User: The target is nucleoid-associated protein D6724_01150 from an Armatimonadota bacterium.

Target sequence: MKIPKGLGNMGAILKQAQEAMKRAENMEKELRNEEVEVEKDGVRVRMNGAGEPLSISIDPSLVNPDELENLEDCLLLALREAHAKSVELRQEKLKEITGDVPLPPGLGL

Starting minibinder: SNKEELEEEIEILKELLRFAKFMIRILEEAYETVEEILEEGEISGEEKEETREYKEEIKEKIDQFSKMYDELQRMLEEAEEELN

Structure prediction before any mutation:
């Protein structure tokens, strides 16, 4: 009894597929354990690779009720930079995972 | 037996369908991430062009896995009809 021609390679392809899915399932966990940190003029922001802000720390010397716009500008800049760094972390991880997965031959490609 | 081979084929096809669907979702996330970098990133003209090429590669892979999904779905339907 012979395996159909279209399925001759399916066992090996399935194994590679299962391994790729395991790596991708771990990606979100890995990203949450990776952090970026940005500091702008006494404002420090930590964010993880999933884009979640983890902490904000503000030097008390920046707290002036008459000059709140300066603090707000520093906060916004620090948050934007932290987010940009987290997006780059995510792109690097996604590129690693998707770059290693071959397409099976003969399946309508 | 032919029935046992068909049942094994069905299980392999189901796993490959799950894989194709999962990869499409991950590639769509990659596409969105690259778009965000192109919109918000301060990257050079050369680096920006390389990033656009990567975005096109992602789009091509999404299309390829979508076609793979459709073909696998057809194969599964045929196998299930033959079994039942």
């Amino acid at each position: 009894m012979k395996i159909p021609k279209g399925l001759g390679n399916m066992g090996a392809i399935l194994k590679q597929a299962q391994e790729a899915m395991k790596r991708a399932e771990n990606m979100e966990k890995e990203l949450r354990n990776e952090e970026v940190e940005v500091e702008k003029d006494g404002v420090r922001v930590r964010m993880n690779g999933a884009g979640e802000p983890l902490s904000i720390s503000i030097d008390p010397s920046l707290v002036n009720p008459d000059e709140l716009e300066n603090l707000e500008d520093c906060l916004l800049l620090a948050l934007r930079e932290a987010h940009a760094k987290s997006v780059e972390l995510r792109q690097e991880k996604l590129k690693e995972i998707t770059g290693d997965v071959p397409l099976p031959p003969g399946l309508g490609l | 037996s032919n029935k046992e081979e068909l049942e094994e084929e069905i299980e392999i096809l189901k796993e490959l369908l799950r894989f194709a669907k999962f990869m499409i979702r991950i590639l769509e996330e990659a596409y969105e991430t690259v778009e965000e970098i192109l919109e918000e990133g301060e990257i050079s003209g050369e680096e920006k062009e390389e990033t656009r090429e990567y975005k096109e590669e992602i789009k091509e892979k999404i299309d390829q896995f979508s076609k793979m999904y459709d073909e696998l779905q057809r194969m599964l339907e045929e196998a299930e009809e033959e079994l039942n």

All structures here are computed rather than measured, as is every verdict on whether a change strengthens, weakens or preserves binding.

In the first trial, should the binder with F65Y, M68F and E71D bind worse than the starting design?

Model: No, it is predicted to bind about the same. All three positions lie in binder helix 2, facing a target loop. Phe65 rests against target Leu103, which the more polar Tyr65 only grazes. Phe68 keeps methionine's contacts with target Pro104 and Leu107, and position 71 stays peripheral. The starting design remains the current lead.

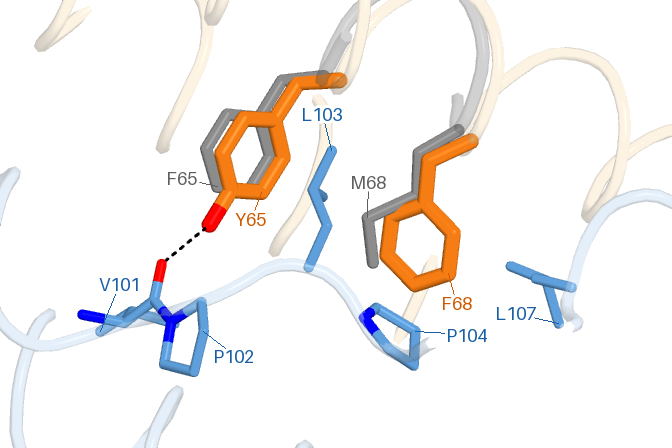
M68F and F65Y beside target Val101 to Pro104 and Leu107, with old side chains gray, new ones orange and target residues blue. Throughout, dashed lines are the polar contacts of just the one model drawn; the text follows the consensus of the predictions, so the two can differ.

User: How would you categorise F22A with E29Q and E71R: affinity-enhancing, reducing or neutral?

Model: Strongly affinity-reducing, by prediction. In the current lead, Phe22 covers target Met21 and Ala24, Glu29 sits near the like-charged target Glu28, and Glu71 brushes target Leu107. The variant cannot be placed reliably, so its contacts are unknown. Alanine may leave too little hydrophobic surface, but no single change can be blamed.

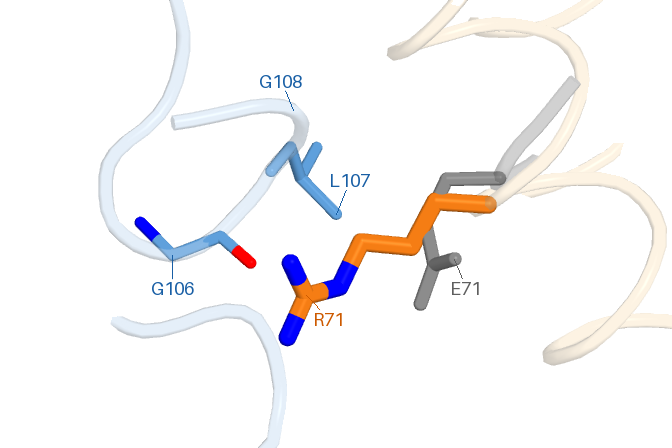
E71R near target Gly106, Leu107 and Gly108.

User: What would you anticipate from F22V, Q64S and K67N?

Model: An improvement in predicted binding, making this the current lead. In binder helix 1, Val22 keeps target Met21 but gives up Ala24, which binder Ile26 now reaches. Binder Glu15 also gains target Gln18 and Met21. In helix 2, Ser64 retains target Leu103 but loses Leu109, and position 67 remains marginal. A smaller residue at 22 may let its neighbours settle against the target, though the three changes share the credit.

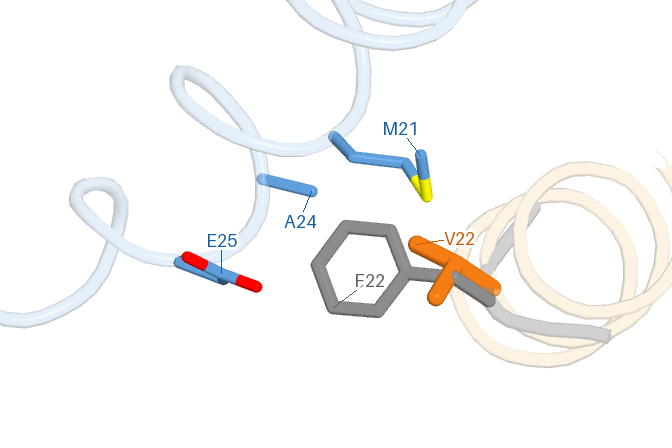
F22V with target Met21, Ala24 and Glu25.

User: True or false: E15N, L16P and R25G together would boost affinity.

Model: False; predicted affinity falls sharply, and no dependable bound arrangement emerges. Binder Glu15 and Leu16 normally meet target Leu14, while Arg25 has no lasting partner. Proline interrupts helical hydrogen bonding and glycine loosens helices, so damage to helix 1 is a plausible cause.

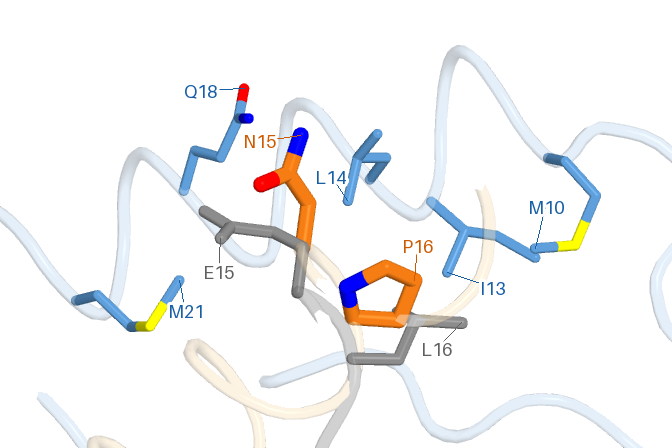
E15N and L16P laid onto the current lead's pose, near target Leu14, Gln18 and Met21.

User: Should the variant with E9D, L27K and E71Y bind worse than the current lead?

Model: Yes, it is expected to bind far worse. In the current lead, Glu9 touches target Ile3, Leu27 lies against target Thr98, and Glu71 skims target Leu107. The variant's placement is too uncertain to give new contacts. Lysine at 27 may push charge into a largely nonpolar interface, but this trial does not isolate it.

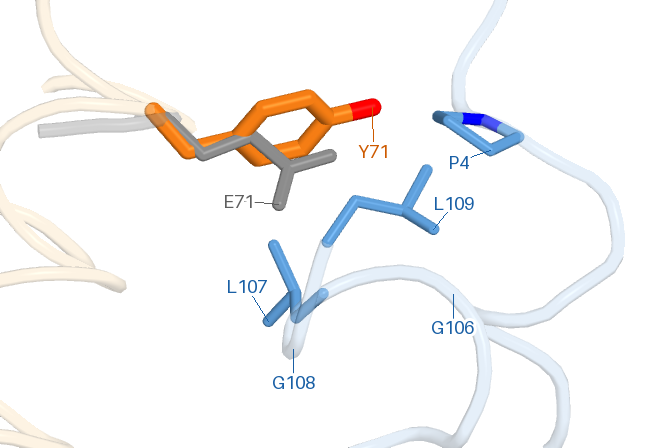
E71Y near target Pro4 and Gly106 to Leu109.

User: Which category fits E9M, F65Y and E71D?

Model: Affinity-reducing, by a large predicted margin. Met9 adds target Pro4 and Leu7 to the existing Ile3 contact, but Tyr65 only grazes target Leu103, and binder Glu15 loses target Gln18 and Met21. Asp71 remains peripheral. F65Y and E71D are tolerated alongside M68F in the starting design, so the loss could reflect Met9 or the different surrounding residues.

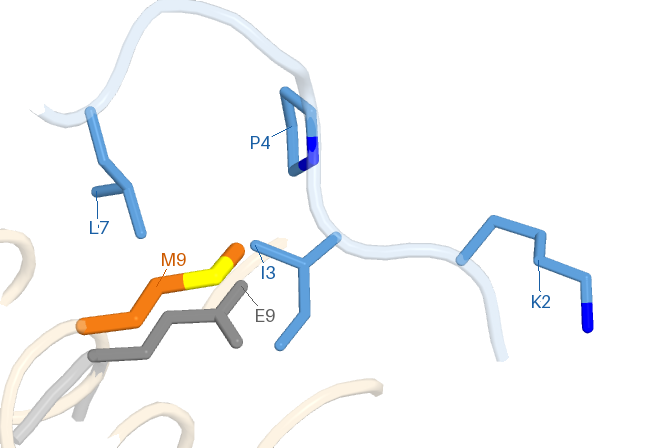
E9M with target Lys2, Ile3, Pro4 and Leu7.

User: What outcome would you expect from I12V?

Model: Essentially no change in predicted binding. In helix 1, Ile12 hardly reaches target Met10, whereas Val12 sits against it. Both are branched hydrophobic residues, and the closer contact brings no evident benefit. The current lead keeps isoleucine.

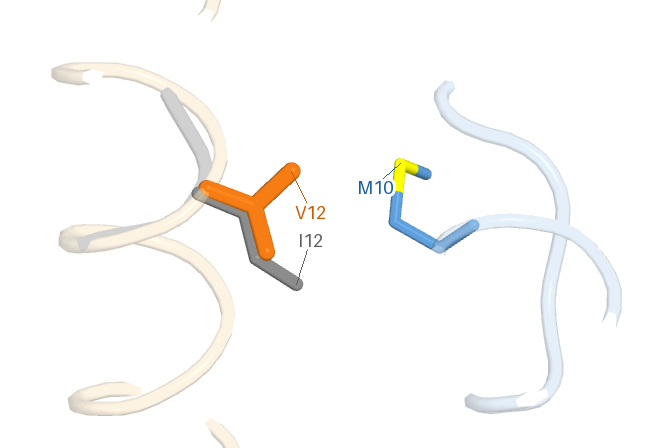
I12V beside target Met10.

User: True or false: F65H would raise affinity.

Model: False; computed affinity drops a long way. Phenylalanine's packing against target Leu103 gives way to a glancing histidine contact with target Val101. Binder Met68 also loses target Leu107, and binder Glu15 loses target Gln18 and Met21. This single change suggests that a smaller, more polar ring suits the hydrophobic target loop poorly.

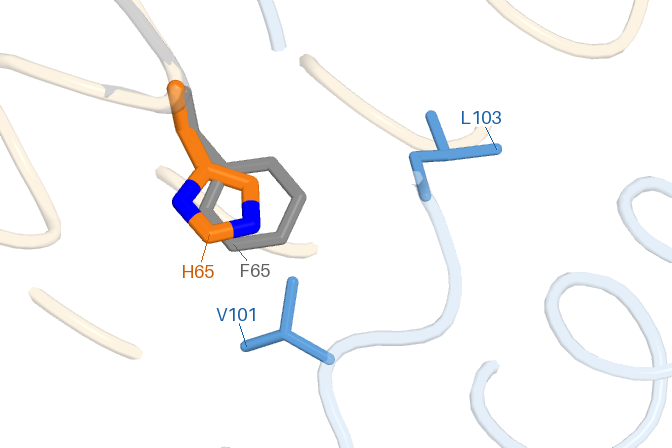
F65H with target Val101 and Leu103.

User: Would E9D, R25Q and L27D leave binding worse than in the current lead?

Model: Yes, it is predicted to be worse. Asp9 still meets target Ile3, and position 25 still lacks a steady partner, but Asp27 nearly loses leucine's contact with target Thr98. Binder Glu15 again lets go of target Gln18 and Met21, while new contacts form with target Met1 and Leu7. Both charged replacements for Leu27 accompany losses, suggesting a nonpolar preference, although both come with E9D.

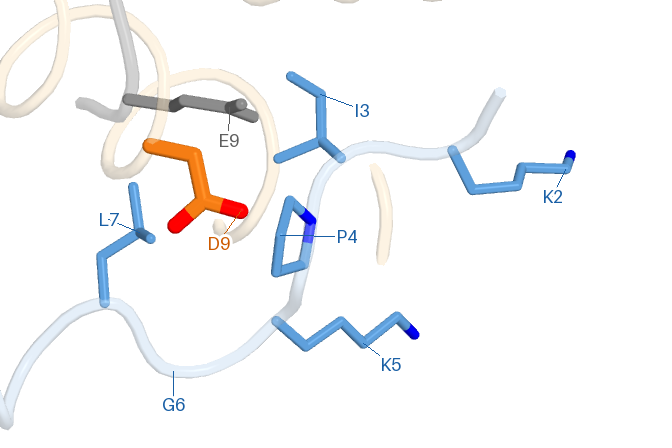
E9D beside target Lys2 to Leu7.

User: Is the combination of F65I, N67I and E71Q enhancing, reducing or neutral?

Model: Markedly affinity-reducing in the predictions. Ile65 keeps the contact with target Leu103, Ile67 loses a faint touch on target Gly108 and Leu109, and Gln71 gains Leu109. Binder Glu15 loses target Gln18 and Met21. The local contacts do not readily explain so large a decline.

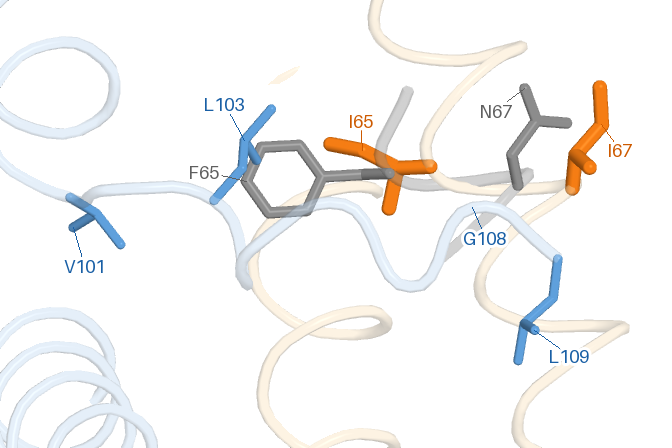
F65I and N67I with target Val101, Leu103, Gly108 and Leu109.

User: What would happen with E9W, Y54E and K61L?

Model: A steep predicted decline, with no trustworthy model of the complex. In the current lead, Glu9 meets target Ile3, Tyr54 leans on target Lys95, and Lys61 hydrogen-bonds to the backbone of target Thr98. Leucine's side chain cannot make that bond, and glutamate lacks tyrosine's broad ring. Either helix 2 change could matter, as could the bulky tryptophan.

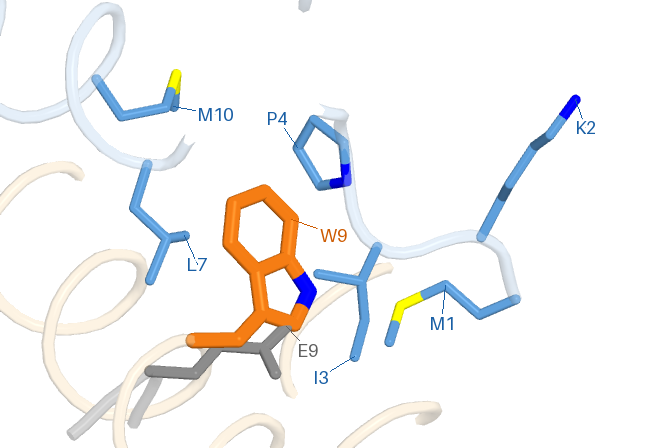
E9W near target Met1 to Pro4, Leu7 and Met10.

User: True or false: E29D, M68F and E71D would strengthen binding.

Model: False; predicted affinity stays level, so the current lead stands. Asp29 preserves glutamate's salt bridge to target Arg90 and its contact with Leu94. Phe68 keeps target Pro104 and Leu107 but loses Leu109, while Asp71 settles against Leu107 and Leu109. Binder Phe65 moves from target Leu103 to Pro104. The loop contacts seem to be redistributed without net gain.

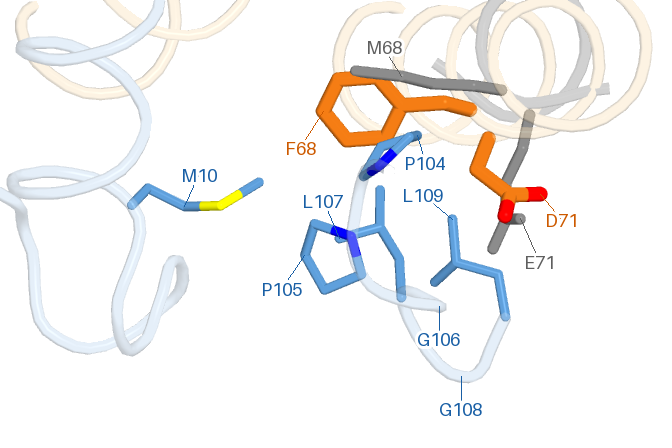
M68F and E71D with target Met10 and Pro104 to Leu109.

User: Should M75R bind worse than the current lead?

Model: No, its modelled binding is about the same, and the change is not kept. Met75, in helix 2, touches target Pro4, whereas Arg75 lies against target Leu107. Arginine's long aliphatic stem may simply trade one peripheral contact for another.

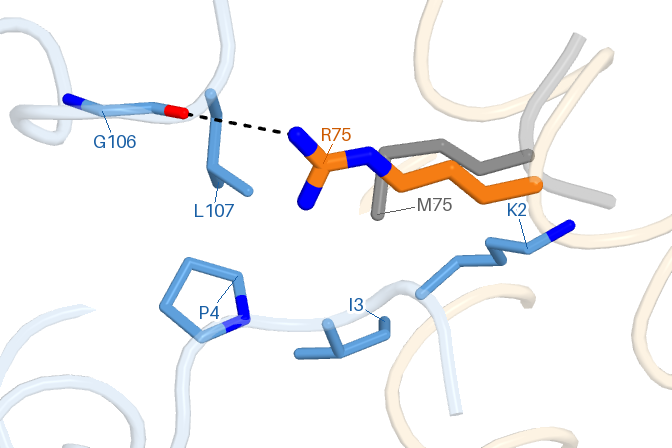
M75R near target Pro4, Gly106 and Leu107.

User: How would you classify V22L?

Model: As affinity-reducing, by prediction. Leu22 contacts target Met21 just as valine does, and binder Ile12 even gains target Leu14, so the contacts do not explain the loss. Valine's compact shape may fit this spot better.

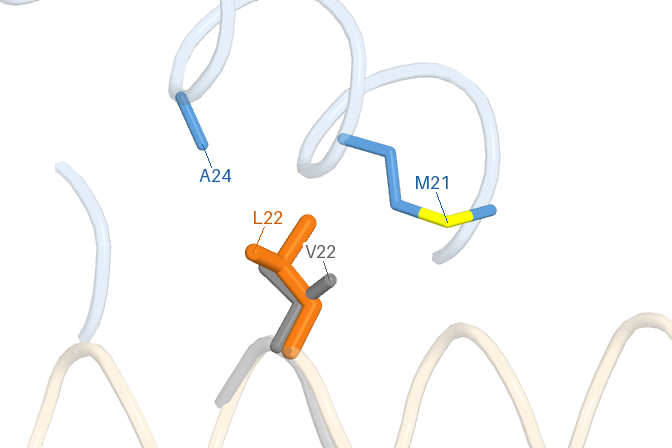
V22L beside target Met21 and Ala24.

User: What would you anticipate for E36N?

Model: A decline in predicted binding. Glu36, in helix 1, hydrogen-bonds to target His83 and rests on Val87, while the shorter Asn36 holds neither. Binder Glu29 also loses target Arg90 and Leu94, and binder Met23 loses target Val101. Glutamate's reach and charge may help seat this stretch of the helix.

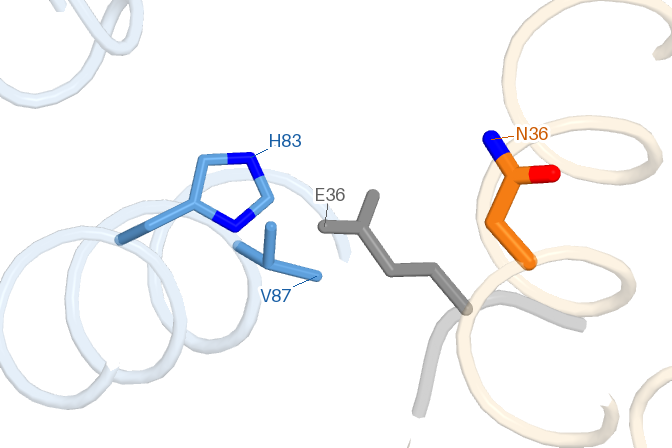
E36N with target His83 and Val87.

User: True or false: I26L would boost affinity.

Model: True, predicted affinity rises greatly, and this becomes the current lead. Ile26 contacts only target Ala24. Leu26 keeps that contact and adds target Leu94, Ile97 and Thr98, spanning two helical stretches of the target. The residues are the same size, but leucine branches farther from the backbone, which probably lets it fill this largely hydrophobic site.

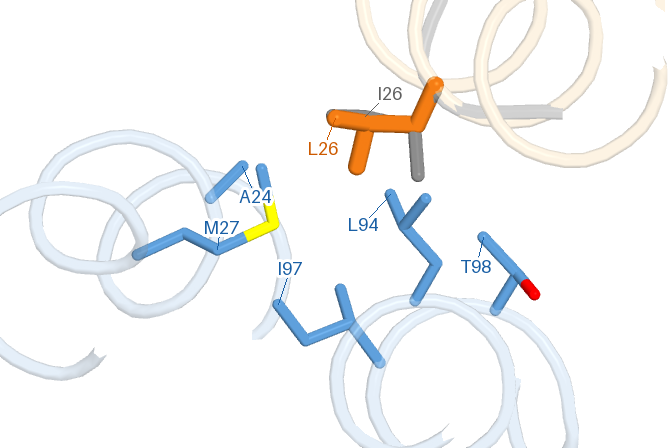
I26L among target Ala24, Met27, Leu94, Ile97 and Thr98.

User: Should F19M bind worse than the current lead?

Model: Yes, far worse, according to the prediction. Phe19, in helix 1, links target Ala17 and Met21 with Val101 in the target loop. Met19 keeps the first two and adds target Leu14 and Gln18, but loses Val101. The binder shifts, its Glu15 losing target Leu14 and Met21 and its Arg18 losing Met21. The rigid aromatic ring seems to hold an arrangement that flexible methionine cannot.

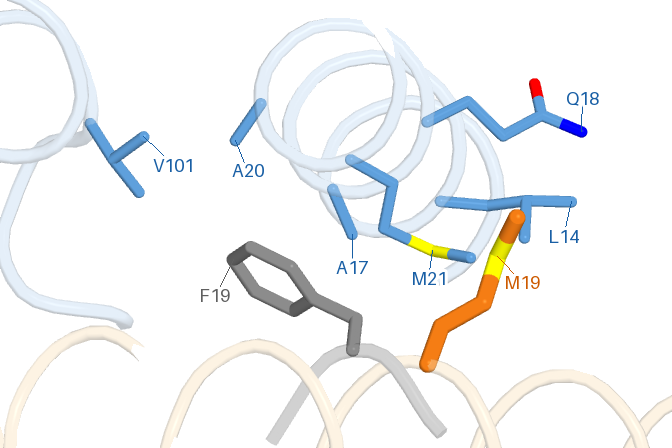
F19M with target Leu14, Ala17, Gln18, Met21 and Val101.

User: Which design is best overall, and what does this target want from a binder?

Model: The best carries F22V, Q64S, K67N and I26L. It is predicted to bind far better than the starting design, with a confidently modelled interface.

Final sequence: SNKEELEEEIEILKELLRFAKVMIRLLEEAYETVEEILEEGEISGEEKEETREYKEEIKEKIDSFSNMYDELQRMLEEAEEELN

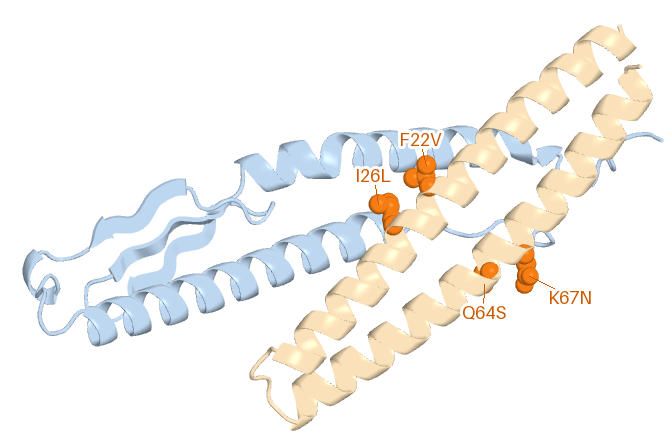
The whole final complex, with the target pale blue, the binder pale orange and side chains that differ from the start as orange spheres.

The predictions favor a closely fitted hydrophobic face on binder helix 1. The clearest preferences are phenylalanine at 19, bridging target Met21 and Val101, leucine at 26, reaching target Ala24, Leu94, Ile97 and Thr98, and compact valine over leucine at 22. Glutamate is favored over asparagine at 36, beside target Val87, although its hydrogen bond to His83 is absent from the final model. At binder position 29, either acidic residue can pair with target Arg90.

On helix 2, the predictions favor Phe65 against the target loop around Leu103. Binder Tyr54 and Lys61, like Leu27 in helix 1, look worth keeping, though that evidence comes only from combined changes. Binder positions 12, 68 and 75 tolerate the replacements tried.

The predictions argue against methionine at 19 and histidine at 65 and, less certainly, against charge at 27, alanine at 22, and proline or glycine within helix 1. Extra contacts at the edges do not reliably improve predicted binding, whereas the shape of a central side chain can matter greatly.